The starting design is a 126-residue nanobody that rests against an acyl carrier protein from Actinomycetes, mainly through its CDR3 loop, with help from CDR1. All structures here are computed rather than measured, as is every verdict on whether a change helps or hurts binding.

Target sequence, possibly one domain of the protein: MGGTLARLLADVAHVDEVPLDSHFFHDLGADSLVMAHFCARVRKRPDLPSVSMRDIYRHPTIRDLTAA

Starting nanobody: EVQLVESGGGLVQPGGSLRLSCAASGRTFSDYGMAWFRQAPGQEREFVAGISWSGGSTLYADSVRGRFTNSRDNSKNTLYLQMNSLRAEDTAVYYCAAIAIDLTEYFGDPELVEYWGQGTLVTVSS

This is the structural model for those sequences.
Amino acid sequence: MGGTLARLLADVAHVDEVPLDSHFFHDLGADSLVMAHFCARVRKRPDLPSVSMRDIYRHPTIRDLTAA
Amino acid sequence: EVQLVESGGGLVQPGGSLRLSCAASGRTFSDYGMAWFRQAPGQEREFVAGISWSGGSTLYADSVRGRFTNSRDNSKNTLYLQMNSLRAEDTAVYYCAAIAIDLTEYFGDPELVEYWGQGTLVTVSS
């Protein structure tokens, strides 16, 4: 699950890789719009749990999202 | 996850009124900005109205401003569209949408829609 989320975010953010402990805003340098696109893309995947922007703000790494 | 179900569509005469409802189930409704889109036959889906998480900010397409009122009741997980002074060009399937980002300037971007409803048909005809 975490690896799939990380690959999807890498695609949305146009980067090669997203480490599981990389902070979306501070480390990855994403902004709210990029993360909103990520949430919308995750929703289109039936194999992934839904993610909202509140989830992103509260759990700002892939590892934190999957633990939540 | 969120499921969105629209209701209230139907046949109405020009100048008439309808109130659409969108019932949300699942995760916290208040986590999302909400919008109405519509699609007439042979047309692309277009933005109609958007409303922020709290209900404090609204945005309307120029074609409906002054005639339509978008509102939400977070205690009932329901989004409403009051449509007044209806015209033939308002004929469309109306879709409820939950928007991934709560910035009104982006409510019109369907790529930021996280959840779509199934649609409810509104026909304005004499």

Residues are numbered sequentially along each chain, not by an antibody scheme. In CDR3, the binder's A100, I101, Y106 and L112 cover a helical patch formed by the target's S32, L33, A36 and H37. The binder's E114 and Y115 both lean on target R43. In CDR1, R27 and D31 form salt bridges with the target's D55 and R54, respectively.

Every swap is in the binder. Each variant is built on and compared with the reference, meaning the best design so far.

Q: Is predicted binding lower or higher after I101V+E114D?

A: Lower. Both swaps shorten a CDR3 side chain by one carbon. I101 touches the target's S32, L33 and A36, and E114 lies against its C39 and R43. The variant has no reliable placement, so lost reach is only a plausible explanation. The starting design remains the reference.

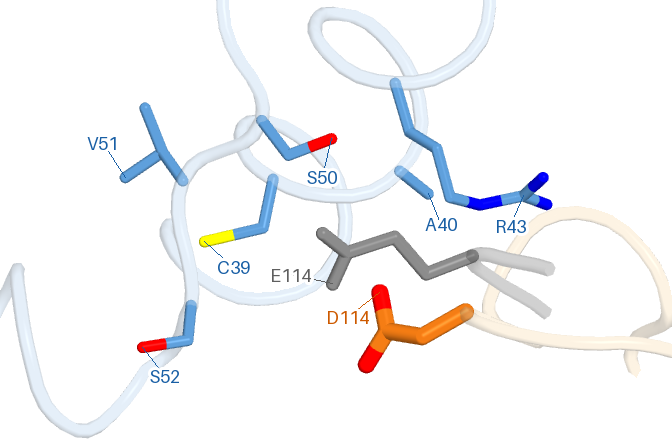
E114D near target C39, R43 and S50, with the old side chain gray, the new one orange and target residues blue. Here and below, any dashes link polar atoms that lie close in one sampled model; the text counts only contacts that most of the models share.

Q: Would the D31Y+L112V variant be expected to bind more weakly than the reference, or more strongly?

A: More weakly, most likely. Tyrosine cannot keep D31's salt bridge to target R54, and valine offers less surface than L112 lays over the target's L33, A36 and H37. The pose becomes uncertain, either swap could be responsible, and neither is kept.

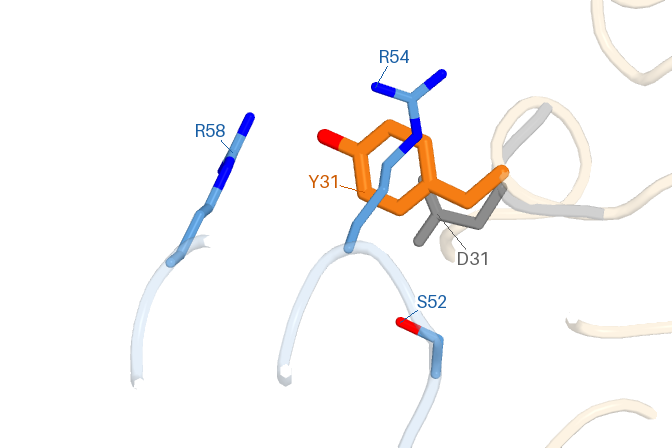
D31Y laid onto the earlier design's pose, near target S52, R54 and R58.

Q: Does A100D+T104L+G108R improve predicted binding?

A: No, it is predicted to bind worse and is dropped. Of these CDR3 residues, only A100 has a steady contact, with target A36. A charge beside that nonpolar side chain may be costly, but the other swaps could reshape the loop, and no dependable pose settles the matter.

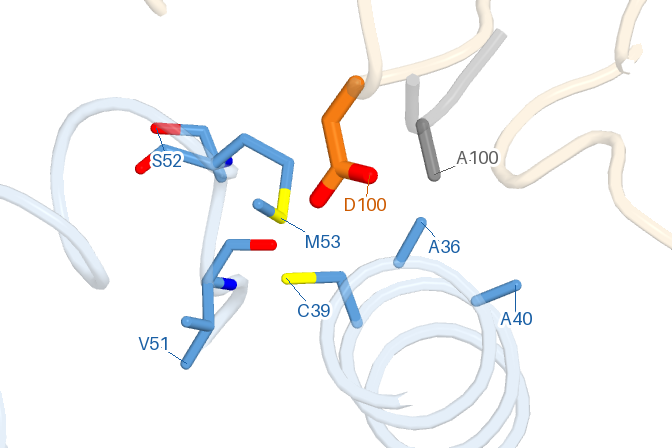
A100D laid onto the earlier design's pose, near target A36, C39 and M53.

Q: How would modelled binding shift if the binder took on I101L?

A: It would probably not shift. Leucine keeps the contacts with target S32 and A36 but loses L33. Elsewhere, the binder's R27 loses its salt bridge to target D55, and its D31 and A100 lose some packing. Matching isoleucine's size and hydrophobicity seems enough to hold even. The reference is unchanged.

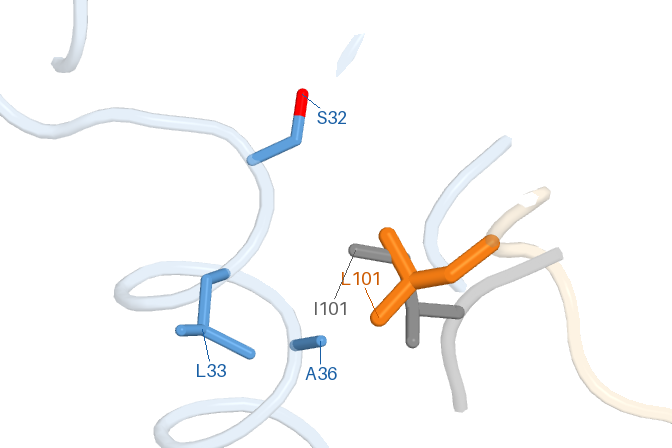
I101L beside target S32, L33 and A36.

Q: Is computed binding lower or higher after Y32S+I101L+L112F?

A: Lower, and the placement is unclear. Serine removes the CDR1 ring that rests on target S52, while phenylalanine brings a bulkier group to the target's L33, A36 and H37. Since I101L alone is neutral, suspicion falls on the other swaps or the combination. None carries forward.

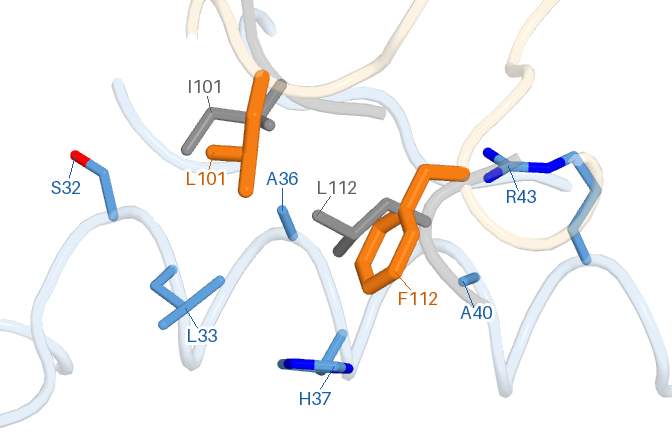
L112F and I101L near target L33, A36 and H37.

Q: Would W53S+E114N be predicted to bind more weakly than the reference, or more strongly?

A: More weakly, most likely, so it is set aside. The binder's W53, in CDR2, has no lasting contact with the target, though it may support neighboring loops. E114N shortens and neutralizes the side chain next to target R43. With the pose in doubt, the two effects cannot be separated.

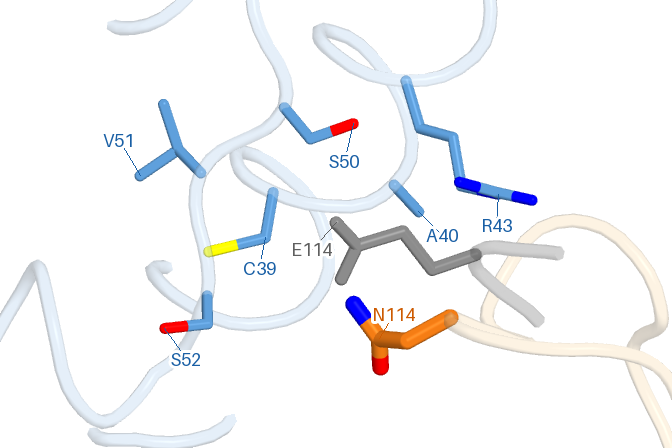
E114N near target C39, R43 and S50.

Q: Does A100G make for better predicted binding?

A: Yes, predicted binding goes up, and this variant becomes the reference. Alanine sits against target A36, whereas glycine only grazes target M53. The binder's I101 now reaches M53 too, and its D109 gains a hydrogen bond to target H37. The binder's D31, E114 and Y115 each give up a contact. Removing the methyl group may let CDR3 settle more comfortably against the helices.

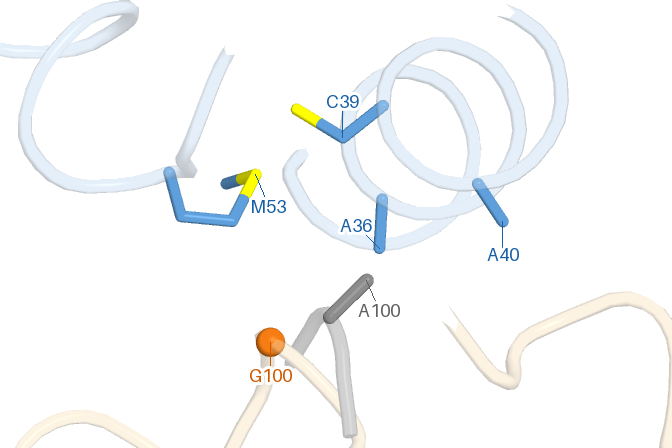
A100G near target A36, C39 and M53.

Q: How would predicted binding shift with Y106W+E114V+Y115F?

A: It would likely weaken a great deal. Y106W enlarges the ring on target L33, E114V removes an acid lying by target C39 and A40, and Y115F strips the hydroxyl from the ring against target R43. The more hydrophobic loop finds no convincing position, and the swaps are discarded with no single culprit identified.

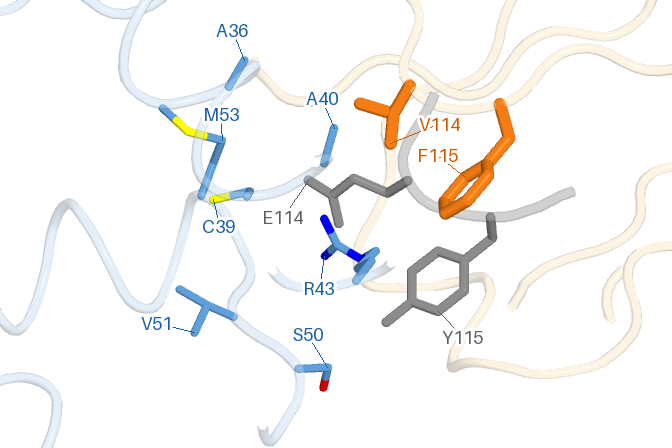
E114V and Y115F near target C39, A40 and R43.

Q: Is modelled binding lower or higher after Y106T?

A: Neither; it is essentially the same. Threonine still touches target L33, although the binder's I101 loses its contact with target M53. This position apparently does not need an aromatic ring. The reference keeps its tyrosine.

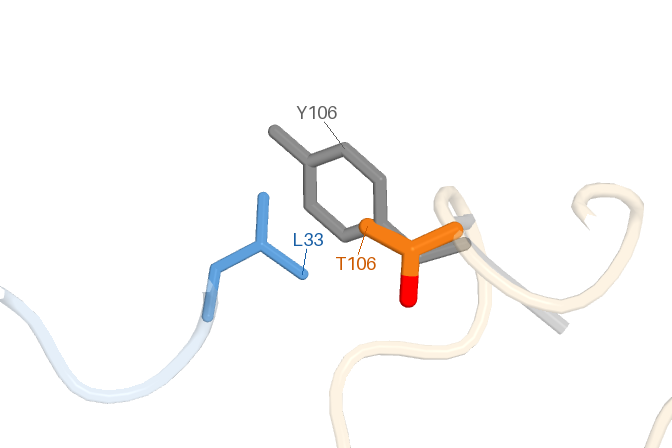
Y106T beside target L33.

Q: Would R27G+L112D be expected to bind more weakly than the reference, or more strongly?

A: Much more weakly, most likely. Glycine removes the side chain of R27, which in this reference hydrogen-bonds to target S52. Aspartate puts a charge where L112 covers the target's L33, A36 and H37, a largely nonpolar patch that probably suits it poorly. No trustworthy pose emerges, and both swaps are dropped.

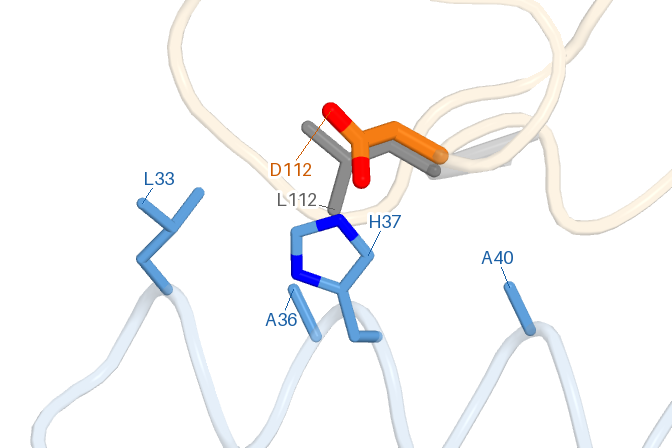
L112D laid onto the earlier design's pose, near target L33, A36 and H37.

Q: Does G100D improve computed binding?

A: No, it is predicted to bind far worse, with no clear placement. This swap stands alone, so the loss belongs to position 100. Glycine just brushes target M53, and an acid there may be hard to bury or may cost the loop a shape that glycine permits. Glycine stays.

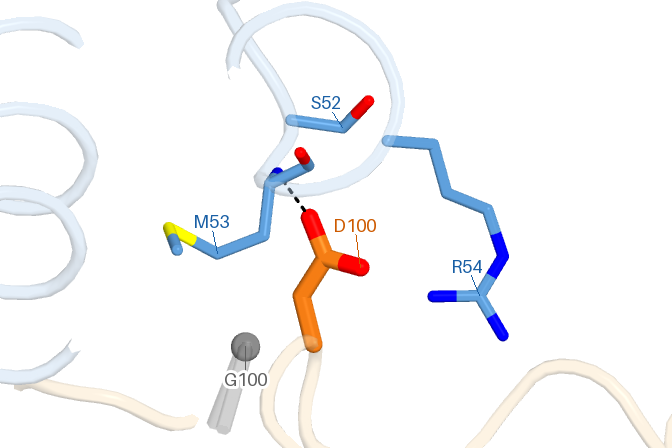
G100D near target S52, M53 and R54.

Q: How would modelled binding shift if the binder took on Y32R+Y106T?

A: It would probably strengthen greatly, making this the new reference. The binder shifts position, and its E111 now lies against target K44 and makes a backbone hydrogen bond to R43. Its D31 salt bridge, D109 hydrogen bond and L112 contact with target L33 disappear.

The swapped residues' own contacts do not explain the gain. The binder's Y32 only skims target S52, its replacement R32 joins R27 near the like-charged target R54, and T106 hardly reaches target L33. Since Y106T alone is neutral, Y32R or the pairing probably favors the new pose.

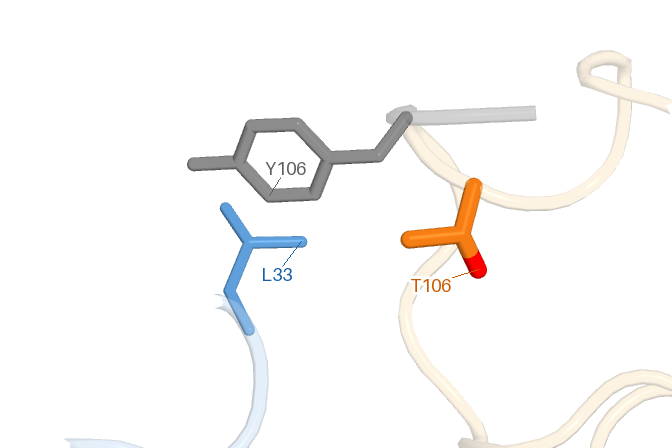
Y106T shown with target L33.

Q: Is predicted binding lower or higher after E111D?

A: Neither; it is about equal. The shorter acid keeps the salt bridge to target K44 and the backbone hydrogen bond to R43, losing only its packing against K44. The charge and backbone position seem to matter more than length. The reference retains E111.

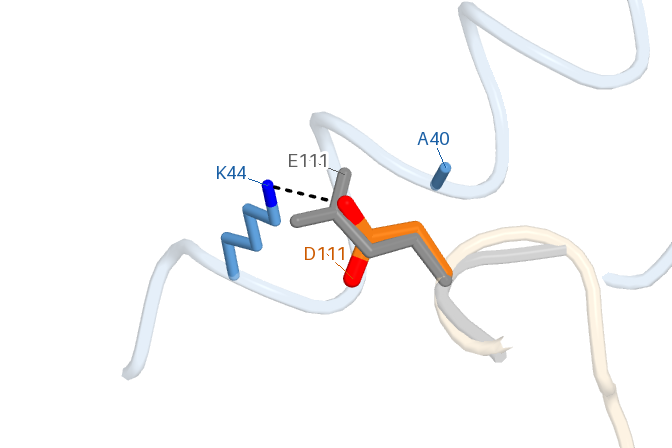
E111D near target A40 and K44.

Q: Would I101F+E111D+E114T be predicted to bind more weakly than the reference, or more strongly?

A: Far more weakly, most likely, and the pose is unresolved. E111D is tolerated alone, which points toward the other two. Phenylalanine may crowd the space I101 fills among target S32, L33, A36 and M53. Threonine may fall short of E114, which now touches target S52 and hydrogen-bonds to the M53 backbone. Nothing is kept.

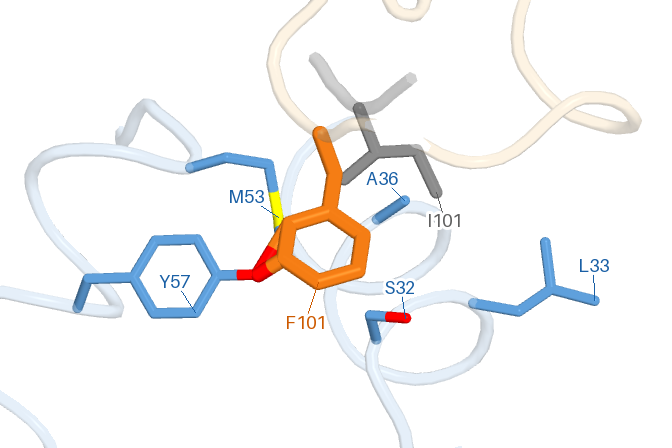
I101F among target S32, L33, A36, M53 and Y57.

Q: Does G100D+I101V make for better predicted binding?

A: No, predicted binding is far worse, despite new contacts. D100 forms a salt bridge with target R43, touches S52 and M53, and hydrogen-bonds to the M53 backbone. However, V101 keeps only target A36, the binder's E111 loses its backbone bond to R43 and its packing on K44, and its E114 leaves S52. The new contacts seem to come at the expense of more useful ones, so the reference stands.

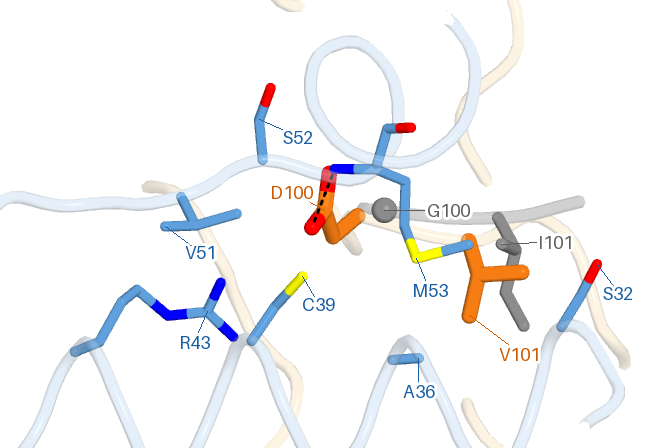
I101V and G100D near target A36, R43, S52 and M53.

Q: How would computed binding shift with E111L+L112I+E114D?

A: It would likely weaken sharply. Leucine cannot continue E111's salt bridge to target K44. Isoleucine changes the shape that meets target A36 and H37, and aspartate may not reach the target's M53 backbone. These remain guesses, as the variant cannot be placed reliably, and it is dropped.

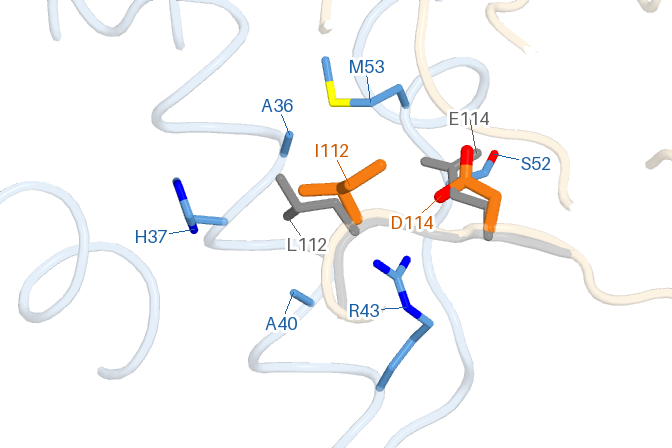
E114D and L112I laid onto the earlier design's pose, near target A36, H37, S52 and M53.

Q: Is predicted binding lower or higher after G100I+L112I?

A: Much lower, with an uncertain pose. Both swaps add a branch close to the backbone, one at the glycine beside target M53 and the other at the leucine over target A36 and H37. Either could disturb how CDR3 lies, and neither is adopted.

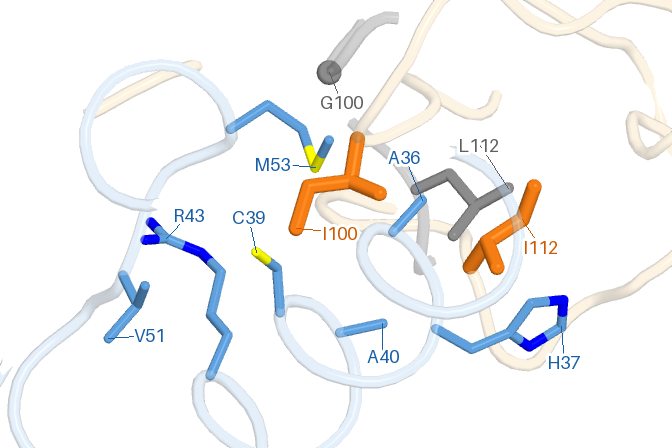
L112I and G100I near target A36, H37 and M53.

Q: Would R27H+S30D+I101L be expected to bind more weakly than the reference, or more strongly?

A: More strongly, most likely, and it becomes the reference. H27 still rests on target R54 and loses a backbone hydrogen bond, but it no longer holds a full positive charge near the target's R54 and R58. The binder's S30 only grazes R54, and D30 makes no steady contact. L101 preserves isoleucine's contacts with target S32, L33, A36 and M53. Reduced repulsion is a reasonable inference, though no swap is isolated on this reference.

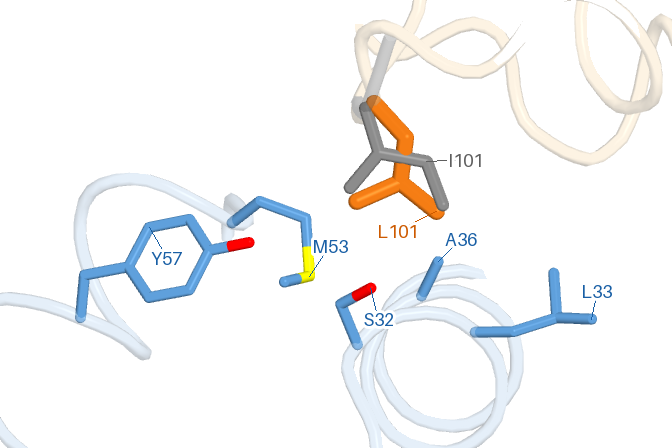
I101L among target S32, L33, A36, M53 and Y57.

That variant is the best overall. It carries R27H+S30D+Y32R+A100G+I101L+Y106T, has a confidently modelled interface, and is predicted to bind far better than the starting design.

Final nanobody: EVQLVESGGGLVQPGGSLRLSCAASGHTFDDRGMAWFRQAPGQEREFVAGISWSGGSTLYADSVRGRFTNSRDNSKNTLYLQMNSLRAEDTAVYYCAAIGLDLTETFGDPELVEYWGQGTLVTVSS

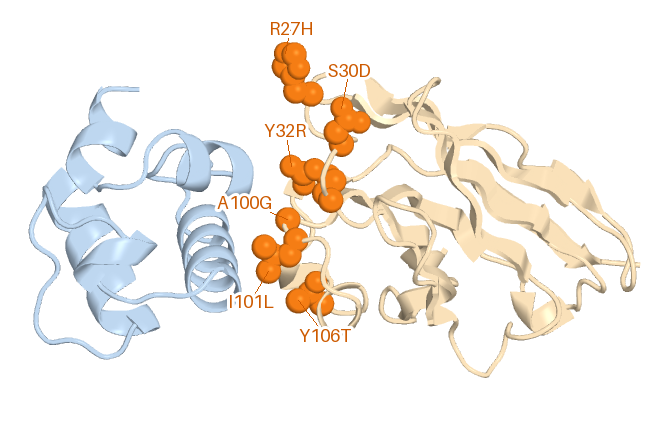
The whole final complex, with the target pale blue, the binder pale orange and side chains that differ from the start as orange spheres.

For this target, the predictions favor a CDR3 that lays aliphatic side chains on the helices: leucine or isoleucine at binder position 101 against target S32, L33, A36 and M53, and leucine at 112 against A36 and H37. Glycine is preferred at binder position 100, while 106 tolerates tyrosine or threonine.

The favored polar contacts are an acid at binder position 111 for target K44, backbone hydrogen bonds from 111 and V113 to target R43, and glutamate at 114 reaching the target's M53 backbone. In CDR1, the best design has histidine at 27 against target R54, and arginine at 32, which accompanies the largest predicted gain for reasons that remain unclear.

The predictions argue most directly against aspartate at binder position 100, even when it forms a salt bridge. They also discourage valine or phenylalanine at 101 and replacing L112 or E114, although those swaps appear only in combinations.